Designing a nanobody against a DUF427 domain-containing protein

A tyrosine flanked by two prolines marks one loop of the target site, on a DUF427 domain-containing protein from Hyphomicrobiales. None of the nanobodies here has been made or assayed, so all structures and outcomes are computed.

Target sequence: MKTSGNPSPGFARNPGKSISVAPYEGTVTVRSGDRIIADSGRAKLLTEVPYPPVLYVPFGDIDFGALEKTSTSTHCPYKGDASYWSVKGGAKDAMWAYEAPFDEMAEIKDHGAFYPDRVTVETR

Starting nanobody: EVQLLESGGGEVQPGGSLRLSCAASGFTSDLYIMSWYRQAPGKQREWVSEIDYLGITFYAESVKGRFTISRDNAKNTLYLQMSSLRAEDTAVYYCAKRLAGAYPPGRAHWGQGTLVTVKP

Co-folded model of the target and the binder:
Amino acid sequence: MKTSGNPSPGFARNPGKSISVAPYEGTVTVRSGDRIIADSGRAKLLTEVPYPPVLYVPFGDIDFGALEKTSTSTHCPYKGDASYWSVKGGAKDAMWAYEAPFDEMAEIKDHGAFYPDRVTVETR
Amino acid sequence: EVQLLESGGGEVQPGGSLRLSCAASGFTSDLYIMSWYRQAPGKQREWVSEIDYLGITFYAESVKGRFTISRDNAKNTLYLQMSSLRAEDTAVYYCAKRLAGAYPPGRAHWGQGTLVTVKP
């Protein structure tokens, strides 16, 4: 029985699309200058062939006190609507997240991802 | 340098048609996705339509069946054929180009916009 959920029109239109999400085996630290924005051992790695993978950090490991949610919103037919945050006193719209992703992307719900040219993203 | 120039906006009666164009320069076809967004006065910019690098098209429910997105790779031009226009379609329409899959359009290249006004 299908639930009355939020299925992706992207996967419906293109069922061959490959997006996978897996636990990242390591630690991710995100900095703006000297300020640590995020530090997580629980990140997820999103792989969308043929593109480079993207690290998604759970909201619980993000310092939202350093961030300001903006009015920017964009759409992905596979993932849903992205919300954006700027670093306070720093880079604009440096973090995005899918707060209500399509069902197929539920694993990245409430995870933030960062533009590597707007903040420093380090892995160990 | 990447530049996007929208054109084809104007004033139309309800039920009318317009074709918007977005001329792209400074880049070639690659793994990029091209999209149309619109912003009505006092509202947030909203996604309208998208065509990916494989030519697969997507539409917001509010425009499905009335708008057709297409792409001419030889001319580096994105089109939006709009028909059965309604007052709620009044907005500045923006063209965007972004790298497919890696990052959302917050890293996109954006045009300056073209105004579409649907009058009673």

Residues are numbered sequentially along each chain, not by an antibody scheme. Every replacement is in the nanobody, and each variant is compared with its parent, the best design up to that point.

What does L31I/I56K/F58Y/P104S do to the starting design?

Prediction: It is strongly disfavored by the calculation, and the parent stays. In the parent, Phe58 rests against target Gly10, Arg13, Pro77 and Tyr78, Ile56 meets target Arg13 and Asn14, and Leu31 grazes target Tyr51. Binder Pro104 lies among target Tyr84, Trp96 and Tyr115. The variant cannot be placed reliably. A lysine beside an arginine, or polar groups at packing sites, could be responsible, but no single replacement can be blamed.

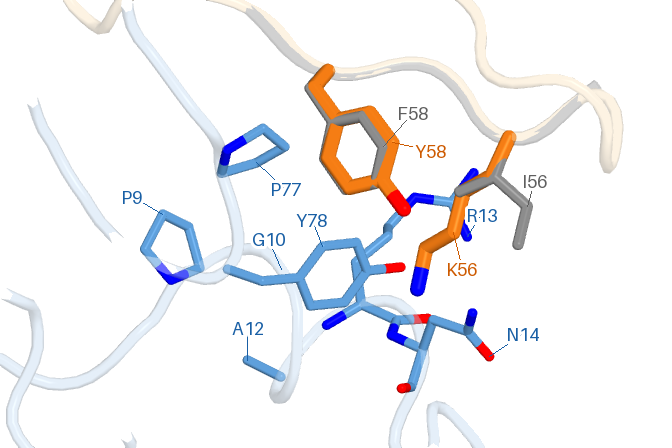
F58Y and I56K laid onto the parent's pose, with old side chains in gray, new ones in orange and target residues, including Arg13, Asn14 and Tyr78, in blue. Dashes in these pictures mark polar contacts in a single prediction; a bond that most other predictions lack is treated as absent in the text.

How does I33D/Y103H fare?

Prediction: The pair is predicted to improve binding and becomes the parent. In CDR3, Tyr103 lay against target Trp96, Tyr115 and Pro116, whereas His103 meets target Trp96 and hydrogen-bonds to target Tyr98. Binder Thr57 also gains a backbone hydrogen bond to target Arg13. These bonds may explain the gain, although position 33, which has no lasting contact before or after, could act indirectly.

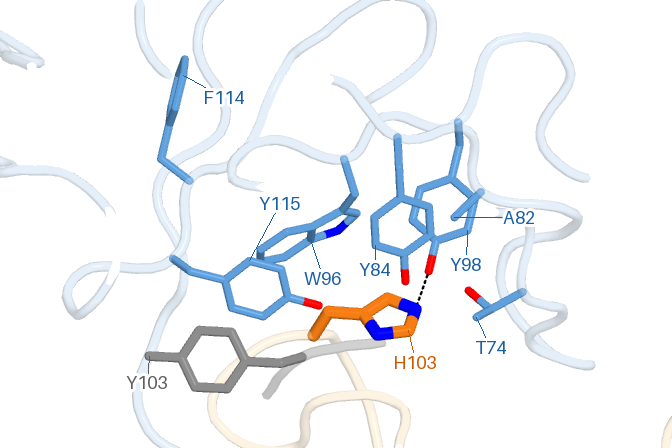
Y103H near target Trp96, Tyr98 and Tyr115.

What follows from F58V/G101Y?

Prediction: This variant is predicted to impair binding severely and is dropped. It has no dependable bound structure. Valine may be too short to span target Gly10, Arg13 and Pro77 as the parent's Phe58 does, or tyrosine may crowd the spot where binder Gly101 brushes target Tyr51.

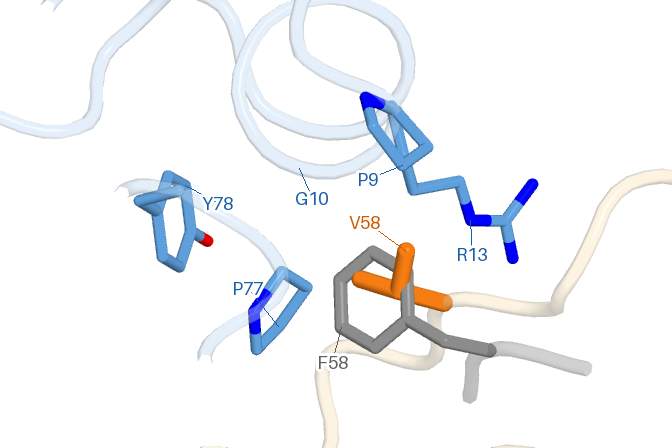
F58V near target Gly10, Arg13, Pro77 and Tyr78.

What is the effect of R98F/A108P, both in CDR3?

Prediction: The calculation favors the pair, which is carried forward. Binder residue 98 trades a faint contact with target His75 for one with target Thr74. Binder Pro108 now sits against that threonine, where alanine had no stable contact. The proline may add packing and stiffen the base of the loop, though its share is not isolated.

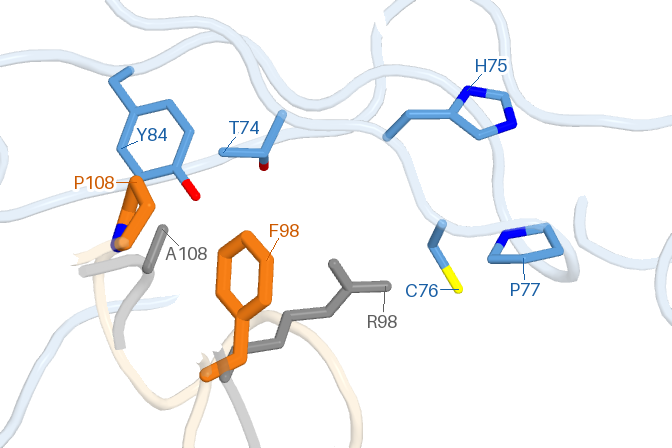
R98F and A108P beside target Thr74, His75 and Tyr84.

What happens with A102I?

Prediction: Computed binding is essentially unchanged, and the parent is kept. Binder Ala102 only skims target Tyr51, and isoleucine finds no lasting partner, so its extra nonpolar surface apparently goes unused.

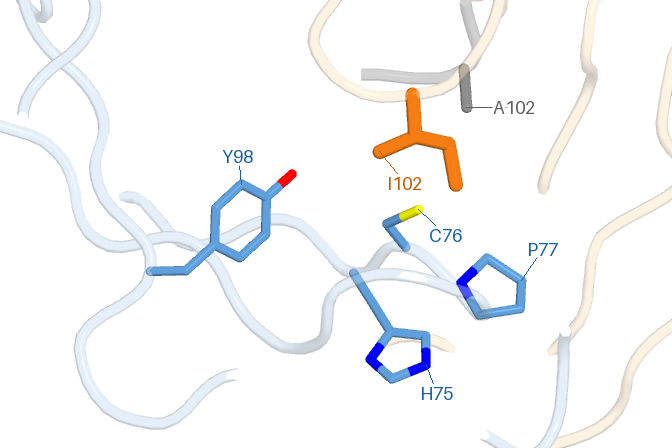
A102I with target His75, Cys76, Pro77 and Tyr98.

How does F58R compare with the parent?

Prediction: It is heavily disfavored by the calculation, so Phe58 stays in CDR2. The ring fits against target Gly10, Arg13, Pro77 and Tyr78, while the arginine variant cannot be positioned with confidence. It probably both gives up the ring's packing and brings a positive charge close to target Arg13.

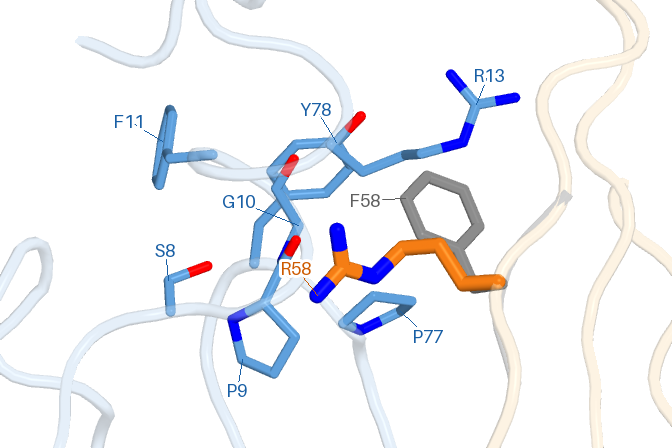
F58R laid onto the parent's pose, near target Gly10, Arg13, Pro77 and Tyr78.

What does F58M do at the same position?

Prediction: It is predicted to impair binding, less sharply than arginine, and is not kept. Methionine reaches the same target residues as phenylalanine, and binder Pro105 even gains contact with target Trp96, so the contacts alone do not explain the loss. A flat, rigid ring may fill this site better than a flexible chain.

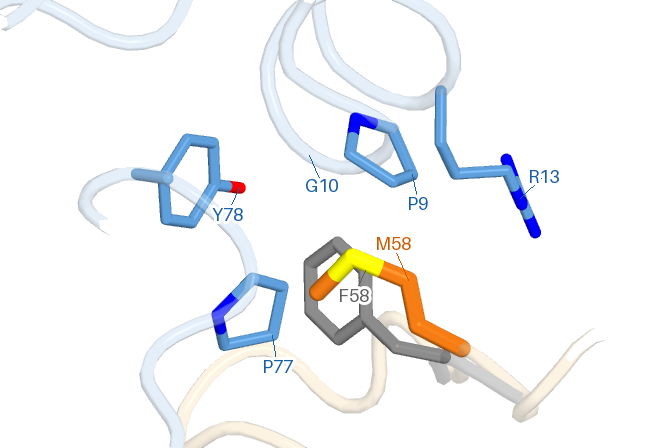
F58M among target Gly10, Arg13, Pro77 and Tyr78.

What comes of H103Y/P104G?

Prediction: The calculation finds little difference, and the parent remains. Binder residue 103 leaves target Cys76 and a backbone hydrogen bond with target Tyr98 to lie against target Tyr115 and Pro116. Binder Pro104 rested on target Trp96, Tyr98 and Tyr115, whereas glycine only grazes target Val54, Tyr56 and Trp96. Binder Pro105 takes up contact with that tryptophan, so gains and losses may cancel.

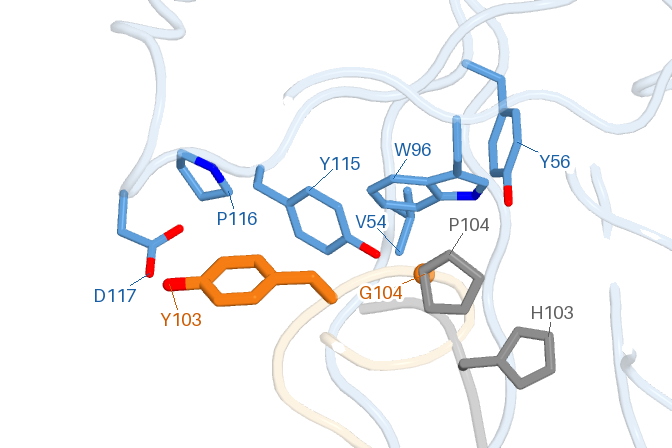
H103Y and P104G, with the parent laid onto the new pose, near target Trp96, Tyr115 and Pro116.

How does E50F/T57Y/G101L/H103Q fare?

Prediction: The set is disfavored by the calculation and left behind. Binder residue 50 still meets target Pro77, Tyr57 gains packing and a backbone hydrogen bond with target Arg13, and Leu101, like the glycine before it, only skims the loop around target Tyr51. However, Gln103 loses the histidine's contacts with target Cys76 and Tyr98, and binder Phe58 loses target Tyr78. These losses may outweigh the gain, but the replacements cannot be judged separately.

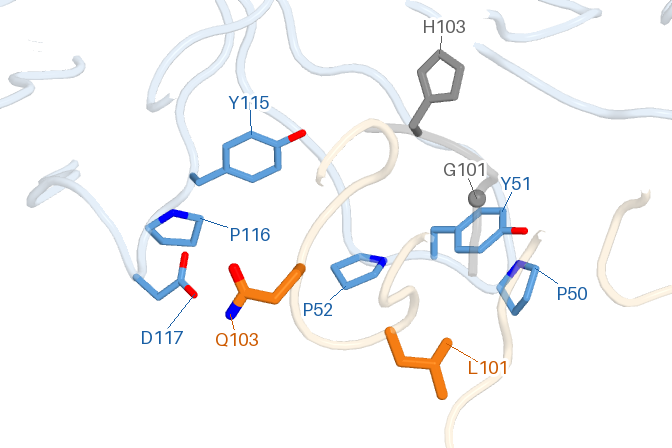
H103Q and G101L, with the parent laid onto the new pose, near target Tyr51, Pro52 and Pro116.

What is the effect of P105G?

Prediction: It is predicted to improve binding and joins the parent. The proline lightly touched target Tyr115, and glycine makes similarly faint contact with target Trp96 and Tyr115. The clearer change is next door, where binder Pro104 gains a backbone hydrogen bond to target Tyr115. Glycine's flexibility plausibly lets CDR3 settle into that geometry.

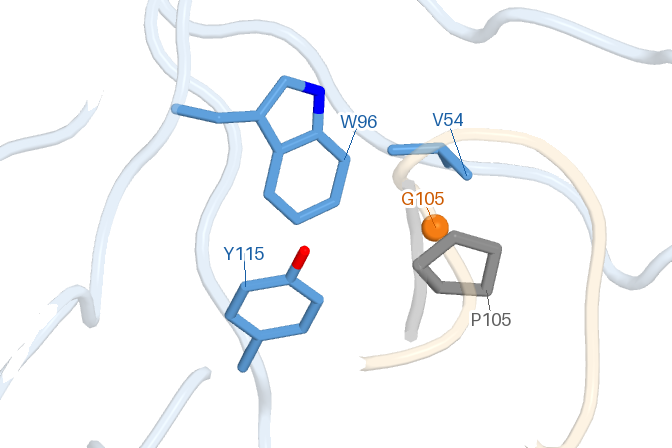
P105G near target Val54, Trp96 and Tyr115.

What happens when F98R restores the starting residue?

Prediction: The calculation disfavors it, and Phe98 is retained. Phenylalanine lay against target Thr74, while arginine hydrogen-bonds to the backbone of target His75. The nanobody shifts: its Pro108 gains target Thr74, but its His103 loses target Cys76 and its Pro104 loses target Trp96 and Tyr98. In this loop, the new bond seems not to repay the lost packing.

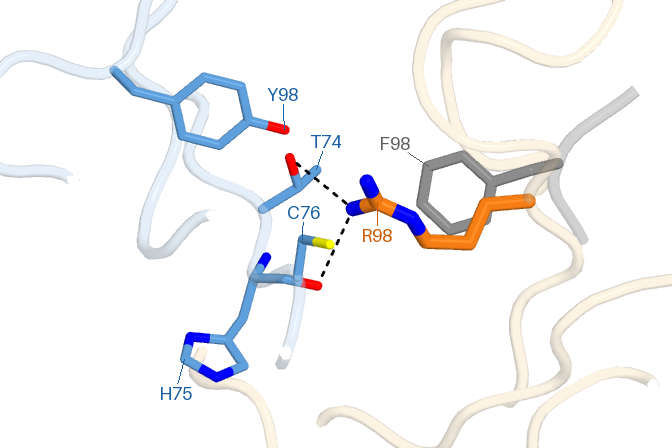
F98R beside target Thr74, His75 and Cys76.

What does H103Y do by itself?

Prediction: Modelled binding stays about level, and the parent stands. His103 touched target Cys76 and made a backbone hydrogen bond to target Lys79, whereas tyrosine meets target Pro52 in a shifted pose. Binder Leu99 gains target Tyr51, while binder Pro104 loses target Trp96, Tyr98 and the bond to Tyr115. CDR3 appears to exchange one patch for another of similar worth.

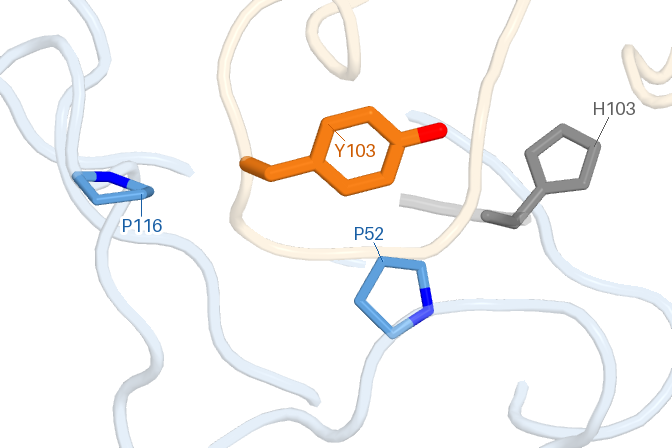
H103Y, with the parent laid onto the new pose, near target Pro52 and Pro116.

How does A100P compare?

Prediction: It is roughly neutral in the calculation and is not adopted. Alanine and proline both just brush target Pro52. Binder Gly106 gains a backbone hydrogen bond to target Tyr115, with no evident benefit.

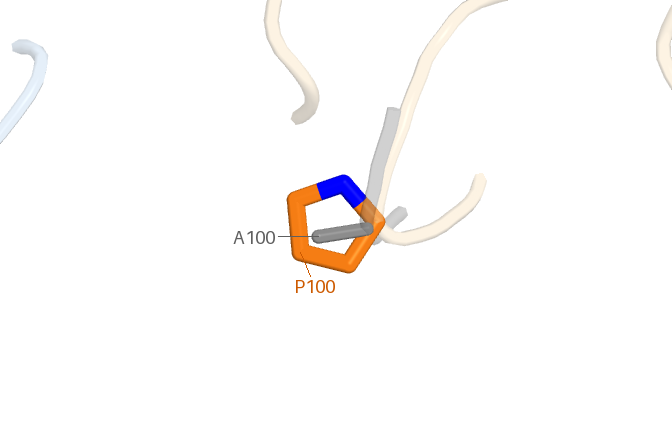
A100P, with no target residue near enough to be drawn.

What follows from M34E/F98R/A100P/H103Y?

Prediction: The combination is favored by the calculation and becomes the parent. The pose shifts, with binder Pro100 now against target Tyr51, and Tyr103 against target Tyr51 and Pro52 instead of Cys76 and Lys79. Binder Arg98 keeps contact with target Thr74 and adds a hydrogen bond to the backbone of target His75. Binder Leu31 gains target Pro50 and a backbone hydrogen bond to target Tyr51, and binder Ala102 gains target Trp96. Meanwhile, binder Pro104 loses its hold on target Trp96, Tyr98 and Tyr115.

Singly, F98R was disfavored and A100P and H103Y were neutral, so together they may support a fit against the target's proline-rich loop that none secures alone. Position 34 in CDR1 has no stable target contact in either form, but an indirect effect of M34E cannot be excluded.

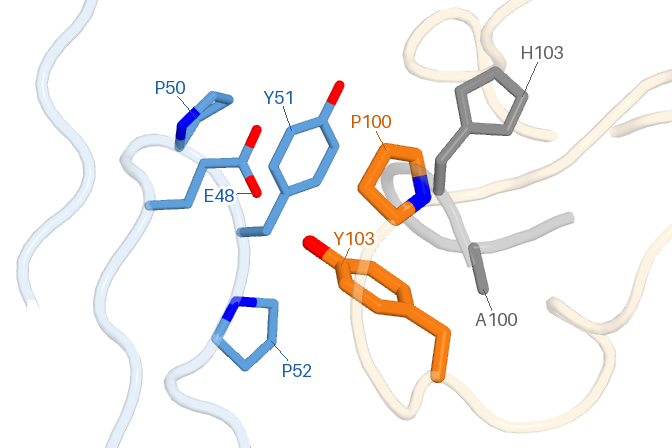
H103Y and A100P, with the parent laid onto the new pose, near target Pro50, Tyr51 and Pro52.

What is the effect of Y103V?

Prediction: It is predicted to improve binding and is carried forward. Valine keeps the tyrosine's contact with target Pro52 but gives up target Tyr51, which binder Leu99 now reaches. Binder Pro104 also gains target Pro116. A compact nonpolar side chain suits a proline ring and, in this pose, may leave room for its neighbours to approach.

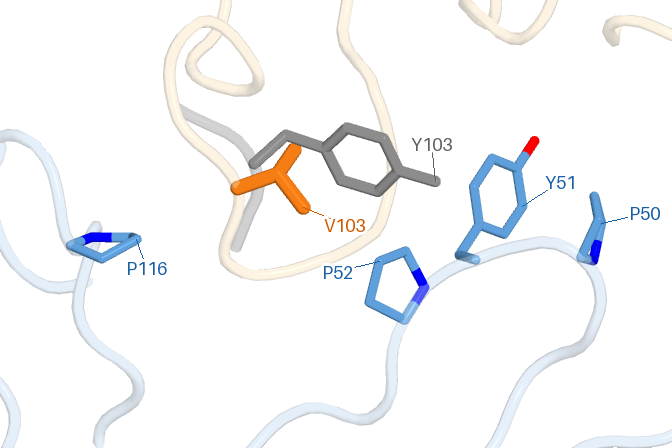
Y103V near target Tyr51, Pro52 and Pro116.

How does P104D fare?

Prediction: It is predicted to impair binding, so proline stays. Pro104 lay against target Pro116 and Asp117, which aspartate only grazes, and the new negative charge may sit poorly beside the target's aspartate. Binder Arg107 gains a salt bridge to target Asp117, and binder Asp33 and Arg98 gain contacts with target Tyr51. These apparently fail to compensate as binder Leu31 loses target Pro50 and Tyr51, and binder Tyr53 loses its packing against the same tyrosine.

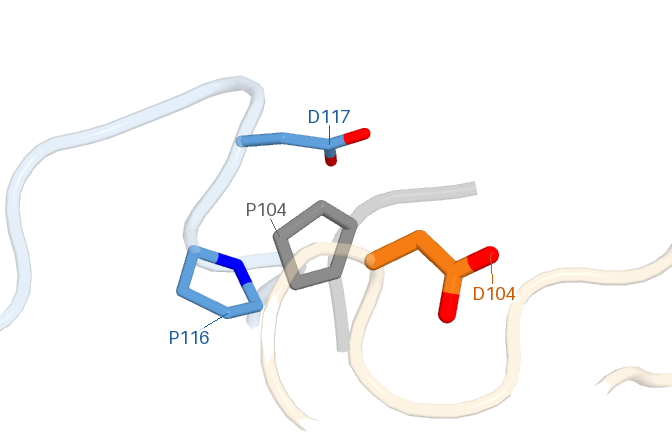
P104D beside target Pro116 and Asp117.

The best design overall is the Y103V variant, which differs from the start by I33D/M34E/A100P/Y103V/P105G/A108P. It is predicted to bind far better than the starting nanobody, and its interface is modelled with confidence.

Final sequence: EVQLLESGGGEVQPGGSLRLSCAASGFTSDLYDESWYRQAPGKQREWVSEIDYLGITFYAESVKGRFTISRDNAKNTLYLQMSSLRAEDTAVYYCAKRLPGAVPGGRPHWGQGTLVTVKP

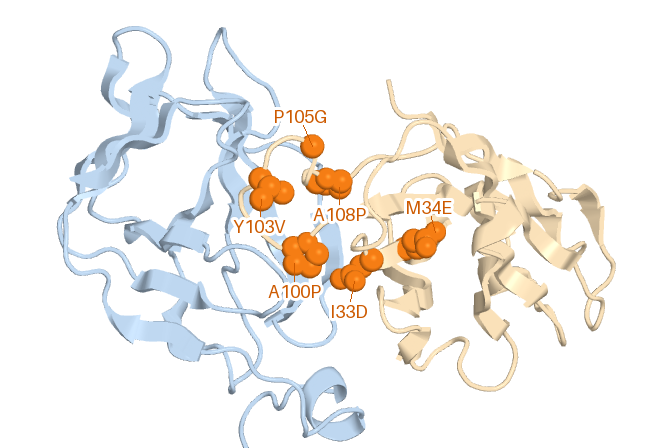
The final complex, with the target in pale blue, the nanobody in pale orange and side chains that differ from the start as orange spheres.

For this target, the predictions favor phenylalanine at binder position 58, against target Gly10, Arg13, Pro77 and Tyr78. Methionine and especially arginine are disfavored there, as are the combinations containing valine or tyrosine. Around target Pro50, Tyr51 and Pro52, they favor a largely nonpolar surface made of binder Leu31, Tyr53, Leu99, Pro100 and a compact Val103. Target Thr74 and His75 are covered by binder Arg98 and Pro108, together with framework Tyr37, Trp47 and Trp110, which were never varied.

Within CDR3, the predictions favor proline over aspartate at 104, facing target Pro116 and Asp117, and glycine over proline at 105. Added bulk at 102 brings no computed gain where it is tried. The preferences at 98, 100 and 103 appear to depend on the surrounding sequence and the pose, so these positions are best weighed together.